Lecture notes: substitutions at a minibinder interface on agmatine deiminase

The target is agmatine deiminase from Prevotella sp. P5-64, an enzyme that hydrolyses agmatine; the chain used here may be only one domain of it. The binder is a minibinder of 69 residues. The structures are predictions, and every effect on binding described below comes from a computed score of the interface, not from a laboratory measurement.

Target sequence: MGQAEKCGHSDGMVRYVEPGHIVINNYADIDEQLREELLKVLRLHFSKISELQYGKYARMNSWAHINFLRVGNFLLVPQIGIASDTVAIEQLKEIYRDCEVVPCEAKGIVAKGGAFNCVSWNIKE

Starting binder sequence: SRRRRRARLVERIIDAYSVFFEDHGRSTPAEHRALARSLLRLAARIAERDDLPDAVERARRVLRRFFGD

Computed backbone of the complex, before any changes:
């Protein structure tokens, strides 16, 4: 079932795709030096690292899309009314090829600042 | 600014793993502990480089307390 790999361990930093493969947030849109330093560390632990990247569609709250909820083979991805909403869906479909990626209205979650301890998005072991 | 965004990442790493180890420390799988240690060390390095002494102290305290670093 893999319940332990949901968003509970590394809340918002690292999301598991499958063994050895993770996805990280859009650091490429934010700070390339930070991105390279983070990747240098993560490559010690994972063999494949996928990255969200929104380019010109990146907004301050685009950070929230990685806080999706995984239930079985479904990914419930927050849609918050910003330009990166659909880009996040497309990228997560490419990364999680065996999952059904579902857009989910989530303005309330983002209004709480995407906190790691938000009950709606944190799944503890 | 980029510096402010880096500071926010540093604080998120420290906060996430400080709470995590208080709640789950003795049962945390080894690979999750190794990842957490690596990320906390990264947070400390970034905080030191960006002259964020409170964040450096917090990150190093977590490292000492839970990893003996």
């Amino acid at each position: 079932m893999g319940q332990a790999e949901k968003c509970g361990h590394s809340d918002g930093m690292v999301r598991y795709v499958e063994p050895g493969h993770i996805v990280i947030n859009n650091y490429a849109d934010i700070d390339e030096q930070l991105r390279e330093e983070l990747l240098k560390v993560l490559r010690l632990h994972f063999s494949k690292i996928s990255e969200l990247q929104y380019g010109k569609y990146a907004r301050m709250n685009s950070w929230a899309h990685i806080n999706f909820l995984r239930v079985g083979n479904f990914l419930l991805v927050p849609q918050i009314g910003i330009a990166s909403d659909t880009v996040a869906i497309e990228q997560l479909k490419e990364i999680y090829r065996d999952c059904e990626v579902v857009p989910c209205e989530a303005k309330g979650i983002v209004a709480k600042g995407g906190a790691f301890n938000c009950v709606s998005w944190n799944i503890k072991e | 600014s980029r510096r402010r965004r880096r500071a926010r990442l540093v604080e998120r790493i420290i906060d996430a793993y400080s709470v995590f180890f208080e709640d789950h420390g003795r049962s945390t799988p080894a690979e999750h502990r190794a990842l957490a240690r690596s990320l906390l060390r990264l947070a400390a390095r970034i905080a030191e480089r960006d002259d964020l002494p409170d964040a450096v102290e917090r990150a190093r305290r977590v490292l000492r307390r839970f990893f003996g670093d």

The site on the target is built largely from helices. Target residues Met13, Leu34, Leu38 and Val41 offer a greasy surface, with the aromatic rings of Tyr27, Phe46 and Trp63 also within the site. Two acids, Asp31 and Glu37, bring negative charge, and His45 adds a polar group that can hydrogen-bond.

The binder meets this site with its first two helices. In the starting model, binder Arg6 forms a salt bridge with target Asp31, and binder Arg49 forms one with target Glu37. Between them, binder residues Leu9, Ile13, Leu35 and Leu42 cover the greasy surface, while binder Ser38 hydrogen-bonds to target His45.

Each mutant below carries one new substitution in the parent sequence, meaning the best design up to that point. A useful exercise is to stop once the old residue's contacts are described and predict the result before reading on.

1. The first mutant carries Ile13Arg, in helix 1 of the binder. In the parent sequence, Ile13 rests against target Met13, a contact between two greasy side chains. With arginine there, the modelled interface deteriorates badly, and the parent sequence is kept. The model finds no placement it can trust, so no new contacts can be read. A likely reason is that a long, charged side chain is a poor partner for methionine.

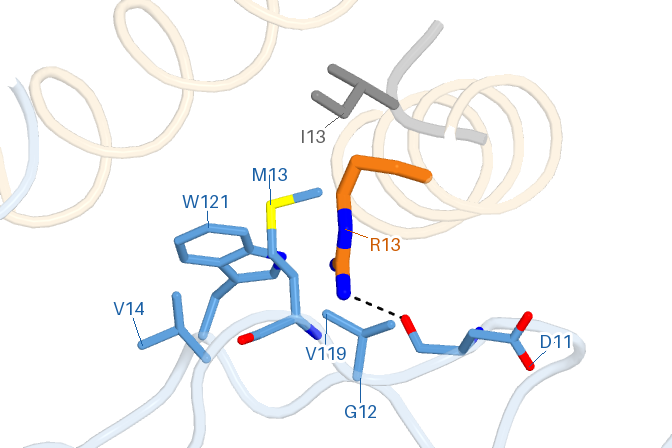
Close-up of Ile13Arg near target residues Met13, Val14 and Trp121, with the old side chain in gray, the new one in orange and the target's residues in blue. Each close-up shows one of several predicted models, with close polar atoms joined by dashes; the description keeps to bonds found in a majority of the models.

2. The next mutant carries Ser38Gly, in helix 2. Ser38 both hydrogen-bonds to target His45 and lies against it. The mutant is expected to be a weaker binder, by a plain margin, and the parent sequence stays. Gly38 has only a slight contact with target Val41, and nothing replaces the link to His45. Glycine has no side chain with which to make such a bond, which probably accounts for the loss.

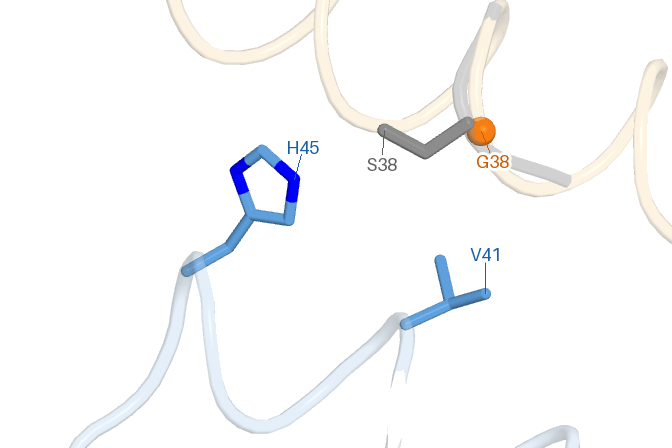
Close-up of Ser38Gly near target residues Val41 and His45.

3. This mutant carries Asp23Gln, near the end of helix 1. Asp23 makes no lasting contact with the target. By the score, the mutant and the parent sequence are about equal, so the substitution is not carried forward. Gln23 makes no lasting contact either. The substitution removes a negative charge, but at a position this detached from the target the change appears to matter little.

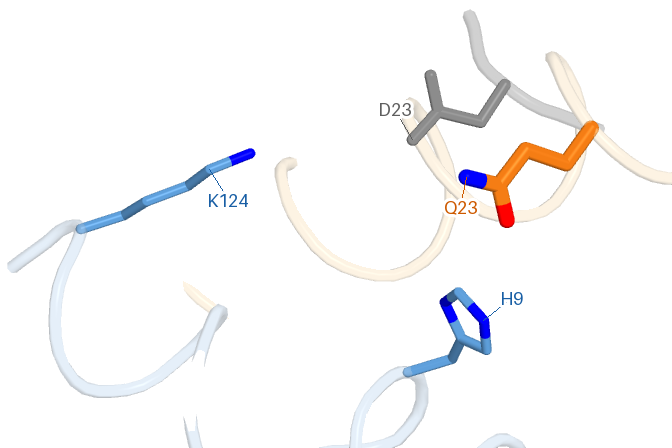
Close-up of Asp23Gln, with target residues His9 and Lys124 drawn.

4. Here the substitution is Leu42Ile, in helix 2. Leu42 sits against target Glu37, Leu38 and Val41, in the middle of the helix 2 contact. The mutant is far inferior by the score, and the parent sequence remains. No dependable pose emerges, so the fate of these contacts is unknown. Isoleucine is as greasy as leucine and the same size, but it branches closer to the backbone; the difference in shape may be what counts.

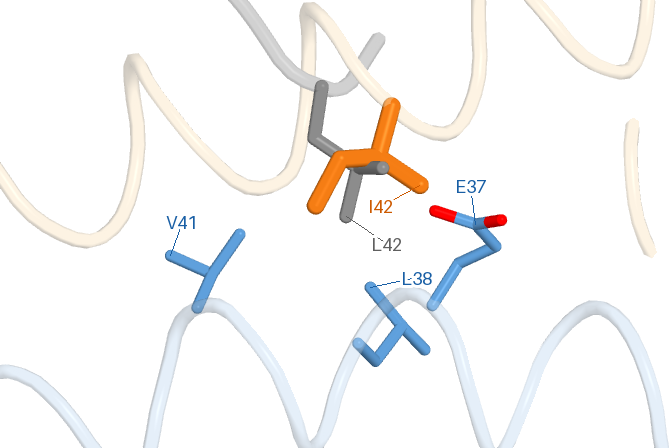
Close-up of Leu42Ile near target residues Glu37, Leu38 and Val41.

5. The substitution is Phe20Leu, in helix 1. Phe20 only grazes target His9. This mutant is expected to be a stronger binder, by a plain margin, and it becomes the parent sequence. Leu20 itself makes no lasting contact in this model. What appears instead is a hydrogen bond from the side chain of binder Arg5 to the backbone of target Met60. The contacts at position 20 do not explain the gain; the smaller side chain may let the binder settle slightly differently, but that is a guess.

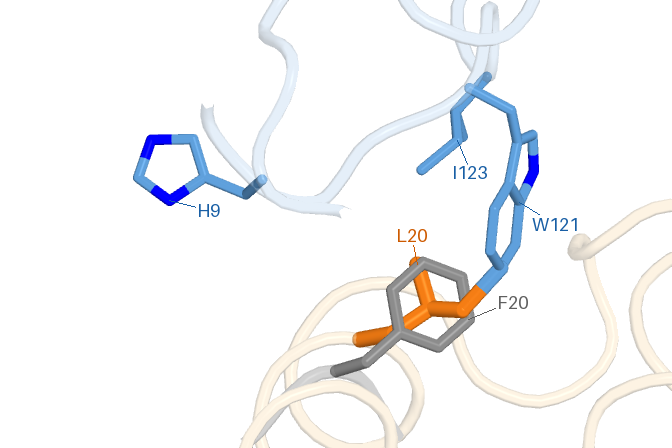
Close-up of Phe20Leu, with target residues His9, Trp121 and Ile123 drawn.

6. Position 42 returns with Leu42His. In the current parent sequence, Leu42 lies against target Leu38 and Val41. The modelled interface deteriorates sharply, and the substitution is dropped. The binder's position can no longer be predicted with confidence. Histidine is more polar than leucine, so it is probably a poor match for this greasy pair.

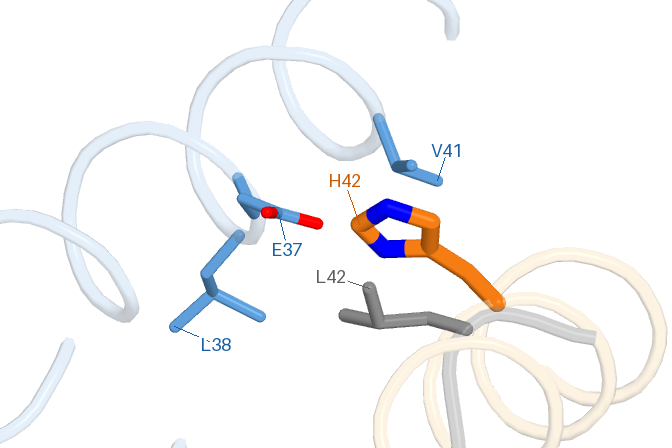
Close-up of Leu42His near target residues Glu37, Leu38 and Val41.

7. The mutant carries Leu35Gln, at the start of the helix 2 contact. Leu35 covers target His45 and Phe46. By the score the mutant is much inferior, and the parent sequence is retained. The prediction gives no reliable pose from which to read contacts. Glutamine is close to leucine in size but polar, so the loss of a greasy surface against Phe46 is a reasonable inference.

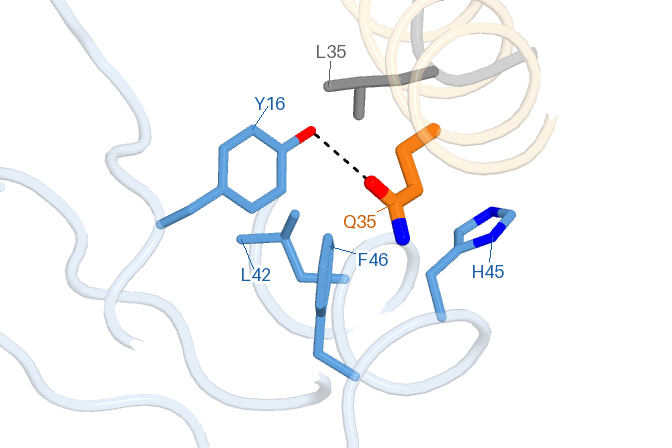
Close-up of Leu35Gln near target residues Tyr16, Leu42, His45 and Phe46.

8. Now position 38 carries Ser38Phe. Ser38 again hydrogen-bonds to target His45 and lies against it. The mutant is expected to be a much weaker binder, and the parent sequence stands. The model does not settle on a credible arrangement. Phenylalanine is far larger than serine and its side chain cannot hydrogen-bond as serine's does; either property could be at fault.

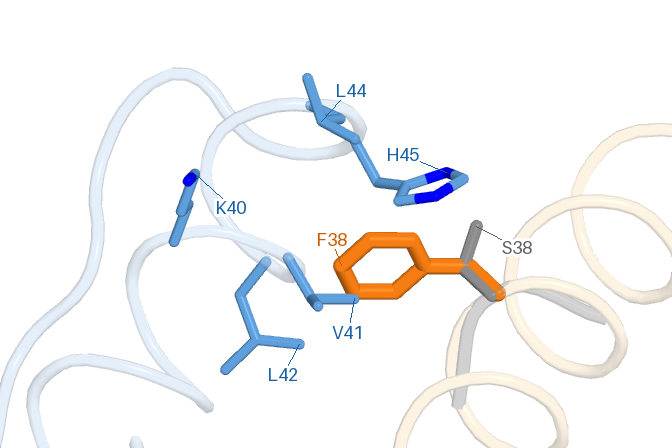
Close-up of Ser38Phe, laid onto the pose of the earlier design, with target residues Lys40, Val41, Leu42, Leu44 and His45 drawn.

9. The substitution is Arg49Lys, towards the end of the helix 2 contact. Arg49 forms a salt bridge with target Glu37. The modelled interface deteriorates, plainly though not drastically, and arginine is kept. Lys49 preserves the salt bridge, as its positive charge allows. The losses lie elsewhere: binder Arg5 gives up its hydrogen bond to the backbone of target Met60, and binder Arg12 no longer rests on target Trp63. Charge alone therefore does not make the two residues equivalent here, and the contacts at position 49 do not show why.

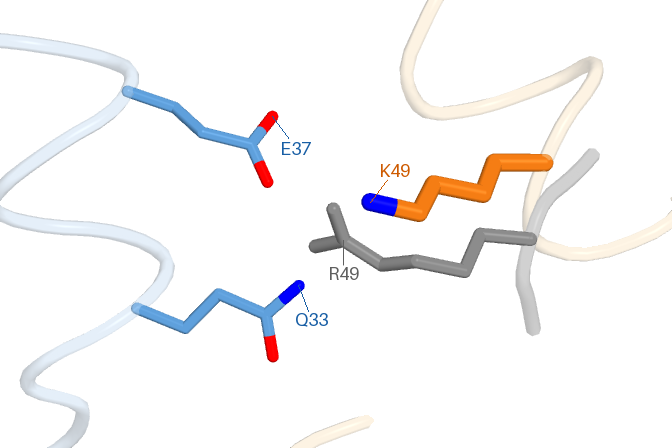
Close-up of Arg49Lys near target residues Gln33 and Glu37.

10. This mutant carries Arg2Met, at the very start of helix 1. Arg2 lies against target Asp31. The mutant is inferior by the score, by a plain margin, and the parent sequence remains. Met2 still touches Asp31, so the contact survives in name. What disappears is a positive charge beside a negative one, and that is the probable reason for the loss.

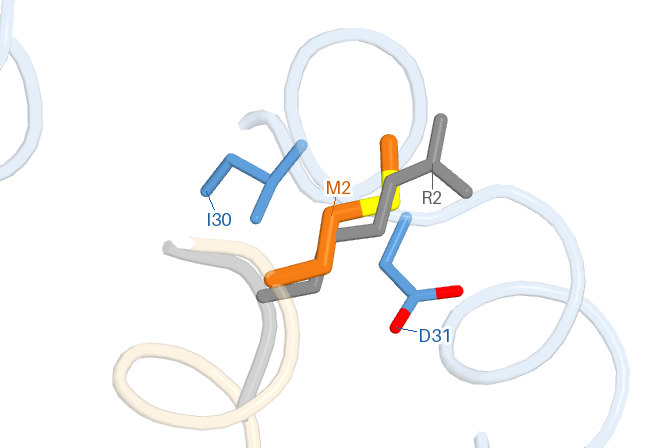
Close-up of Arg2Met near target residues Ile30 and Asp31.

11. Position 38 is tried with Ser38Gln. As before, Ser38 hydrogen-bonds to target His45 and lies against it. The mutant is expected to be a far weaker binder, so serine is kept. No confident placement of the binder is obtained. Glutamine can hydrogen-bond, so polarity by itself does not seem to be enough at this position; its greater length may be the difficulty.

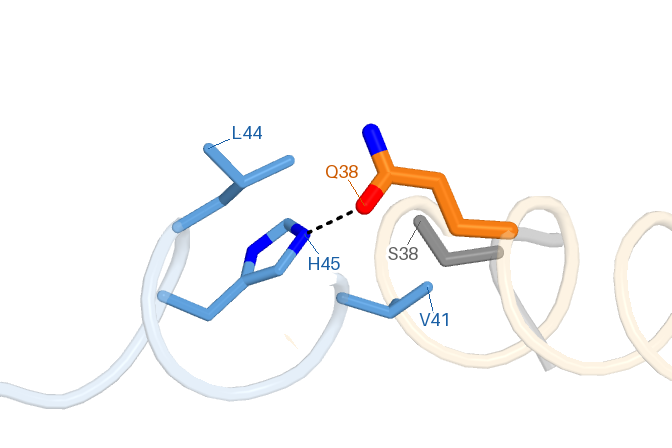
Close-up of Ser38Gln near target residues Val41, Leu44 and His45.

12. The substitution is Leu9Ser, in helix 1. Leu9 covers target Met13, Tyr27 and Leu34, three residues of the greasy surface. The modelled interface improves by a plain margin, and this mutant becomes the parent sequence. The binder shifts on the target, and Ser9 now rests against target Ile30. Binder His32 gains a hydrogen bond to target Tyr16 and lies against it, while binder Arg6 now rests on target Asp31. In exchange, binder Arg5 loses its contacts with target Ile30 and the Met60 backbone, and binder Ser38 loses its hydrogen bond to target His45. The smaller side chain may permit the shift, but the contacts cannot say which of these changes matters most.

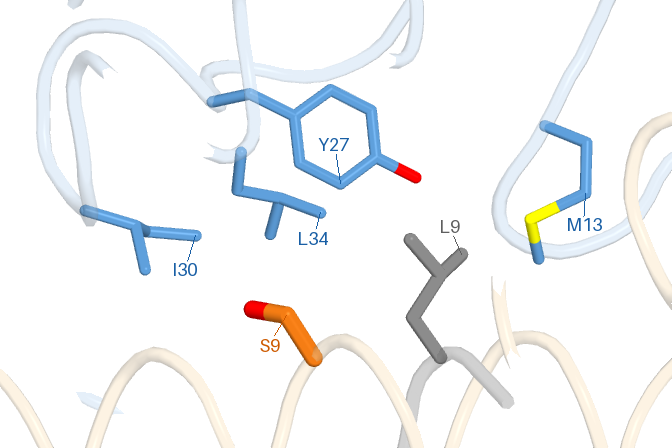
Close-up of Leu9Ser near target residues Met13, Tyr27, Ile30 and Leu34.

13. Next comes Ser38Asp. In the shifted parent sequence, Ser38 has only a faint contact with target Val41. The mutant is superior by the score, by a plain margin, and is carried forward as the parent sequence. Asp38 hydrogen-bonds to target His45, restoring a link that the shift had broken. Aspartate is slightly larger than serine and negatively charged, and both features plausibly help it pair with histidine.

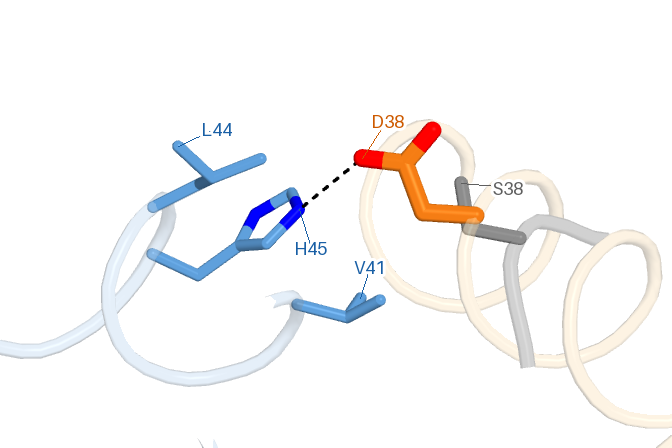
Close-up of Ser38Asp near target residues Val41, Leu44 and His45.

14. The mutant carries Ala16His, in helix 1. Ala16 brushes target His9 and Ser10. No real difference is expected in binding, so alanine is kept. His16 makes equally light contact, now with target Ser10, Asp11 and Gly12. A larger, polar side chain is tolerated here, but it seems to find no firm partner that would repay the change.

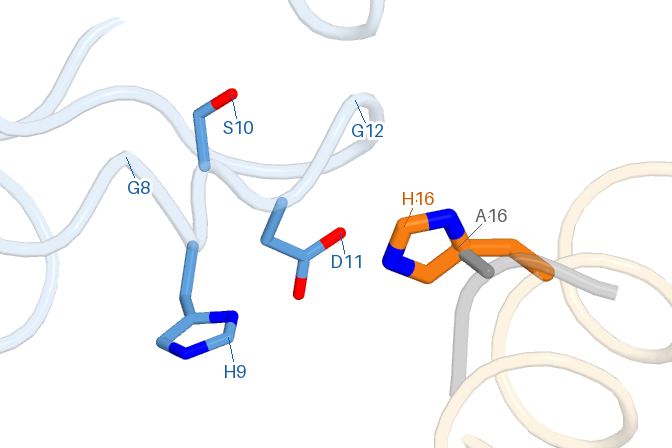
Close-up of Ala16His near target residues Gly8, His9, Ser10, Asp11 and Gly12.

15. Position 38 now carries Asp38Glu. Asp38 hydrogen-bonds to target His45. The mutant is expected to be a weaker binder, by a plain margin, and aspartate stays. Glu38 keeps the hydrogen bond, but its surroundings rearrange. Binder Ser9 moves from target Tyr27 to Ile30, binder Val10 gains target Leu34, and binder Leu42 loses target Glu37. Glutamate has the same charge and a longer side chain, so length is the likely source of the difference.

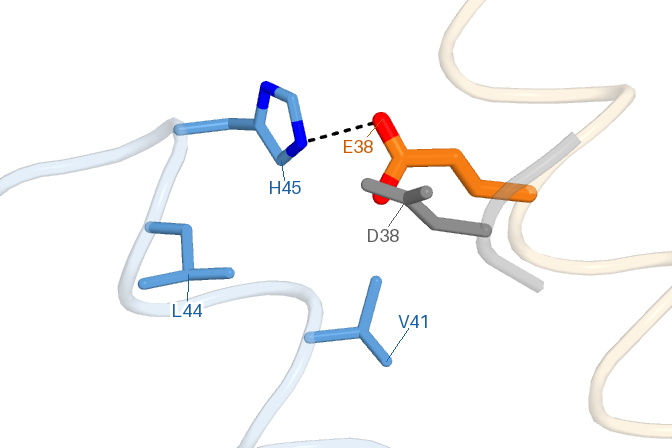
Close-up of Asp38Glu near target residues Val41, Leu44 and His45.

16. The substitution is Ile46Val, in helix 2. Ile46 lies against target Glu37. By the score this mutant is far inferior, and isoleucine is retained. Val46 touches target Leu34 instead of Glu37, and binder Ile13 loses its contact with target Leu38. Valine is just one carbon smaller, so the loss probably reflects poorer filling of the space, though the size of the effect is surprising for so small a change.

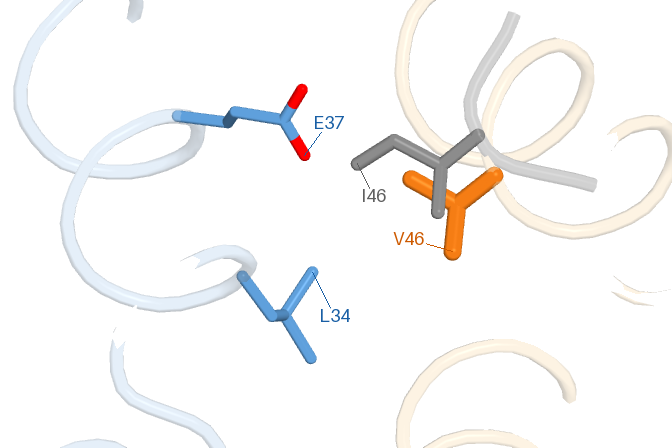
Close-up of Ile46Val near target residues Leu34 and Glu37.

17. This mutant carries His24Tyr, near the end of helix 1. His24 has no lasting contact with the target. The modelled interface deteriorates severely, and the parent sequence is kept. Tyr24 makes no lasting contact either. Nothing in the contacts explains the result, so it is best noted without a reason.

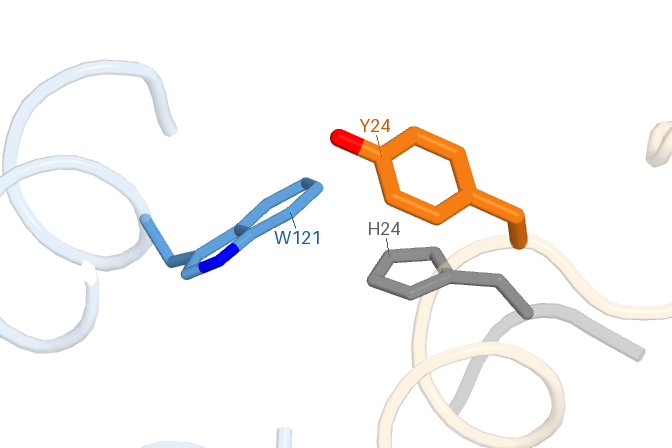
Close-up of His24Tyr, with the old binder laid onto the new pose and target residue Trp121 drawn.

18. Here the substitution is Arg6Ile, in helix 1. Arg6 forms a salt bridge with target Asp31 and also lies against Asp31 and Leu34. The mutant is expected to be a much weaker binder, and arginine stays. Ile6 still touches Asp31 but can form no salt bridge, and the contact with Leu34 is gone. Two further contacts vanish: binder Ile13 with target Leu38, and binder Ile46 with target Glu37. Replacing a charged partner of Asp31 with a greasy one is the likely cause.

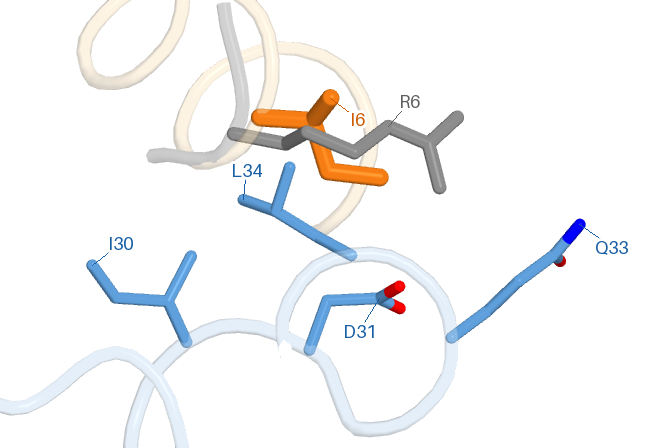
Close-up of Arg6Ile near target residues Ile30, Asp31, Gln33 and Leu34.

19. The mutant carries Leu42Tyr. Leu42 lies against target Glu37, Leu38 and Val41. The mutant is far inferior by the score, and the parent sequence stands. The model offers no pose worth interpreting. Tyrosine is bulkier than leucine and carries a polar hydroxyl group, so it probably fits this spot poorly.

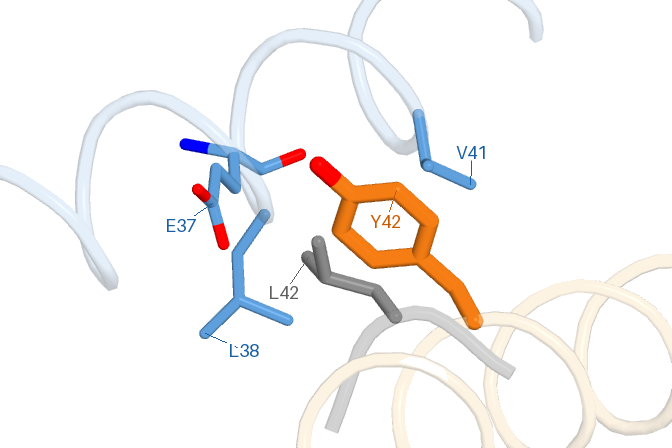
Close-up of Leu42Tyr near target residues Glu37, Leu38 and Val41.

The best design overall is the mutant from paragraph 13. It differs from the starting sequence by Phe20Leu, Leu9Ser and Ser38Asp, and it is expected to be a far stronger binder than the start. Its interface is predicted with confidence, although whether it binds in reality is unknown.

Final binder sequence: SRRRRRARSVERIIDAYSVLFEDHGRSTPAEHRALARDLLRLAARIAERDDLPDAVERARRVLRRFFGD

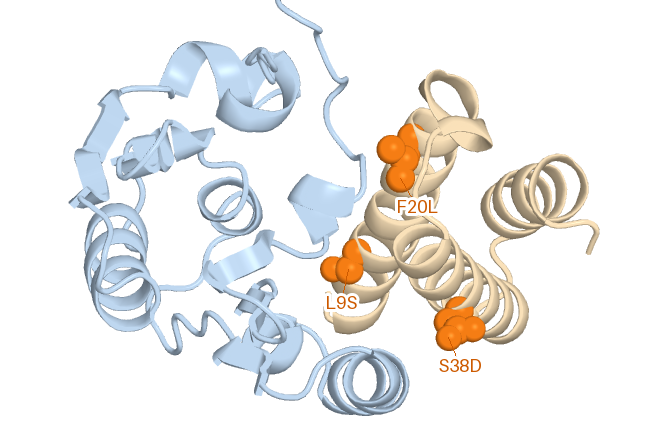
The whole final complex, with the target in pale blue, the binder in pale orange and the side chains that differ from the start shown as orange spheres.

What does this target want from a binder? The predictions favor a greasy core with positive charge at both ends. In the core, binder Leu42 covers target Glu37, Leu38 and Val41, and it is the most thoroughly tested position: isoleucine, histidine and tyrosine all score far worse. Leucine's particular shape seems to be needed, not just any greasy or large side chain. Binder Ile13, Leu35 and Ile46 also favor greasy side chains, on the evidence of one substitution each. Arginine at 13 and glutamine at 35 are to be avoided, and even valine at 46 appears too small.

At the charged ends, arginine is favored at binder positions 2 and 6, which face target Asp31, and at 49, which faces target Glu37. Greasy replacements at 2 and 6 score worse, with the larger loss at 6. At 49, lysine keeps the salt bridge and still scores worse, so a matching charge is not a full substitute for arginine.

Position 38 calls for a short, polar side chain that can reach target His45. Aspartate is the best of those tried. Glycine, phenylalanine and glutamine score worse than serine, and glutamate scores worse than aspartate. Serine and aspartate were compared only after the binder had shifted, so their ranking in the original pose is untested.

Greasy bulk is not favored everywhere. Serine is preferred to leucine at position 9, and leucine to phenylalanine at 20, though in both cases the benefit may come through contacts elsewhere. Positions 16 and 23 tolerate the single change tried at each and offer little to gain. Position 24 is a caution: it touches nothing on the target, yet tyrosine there is predicted to be very costly. A residue away from the interface is not automatically free to change.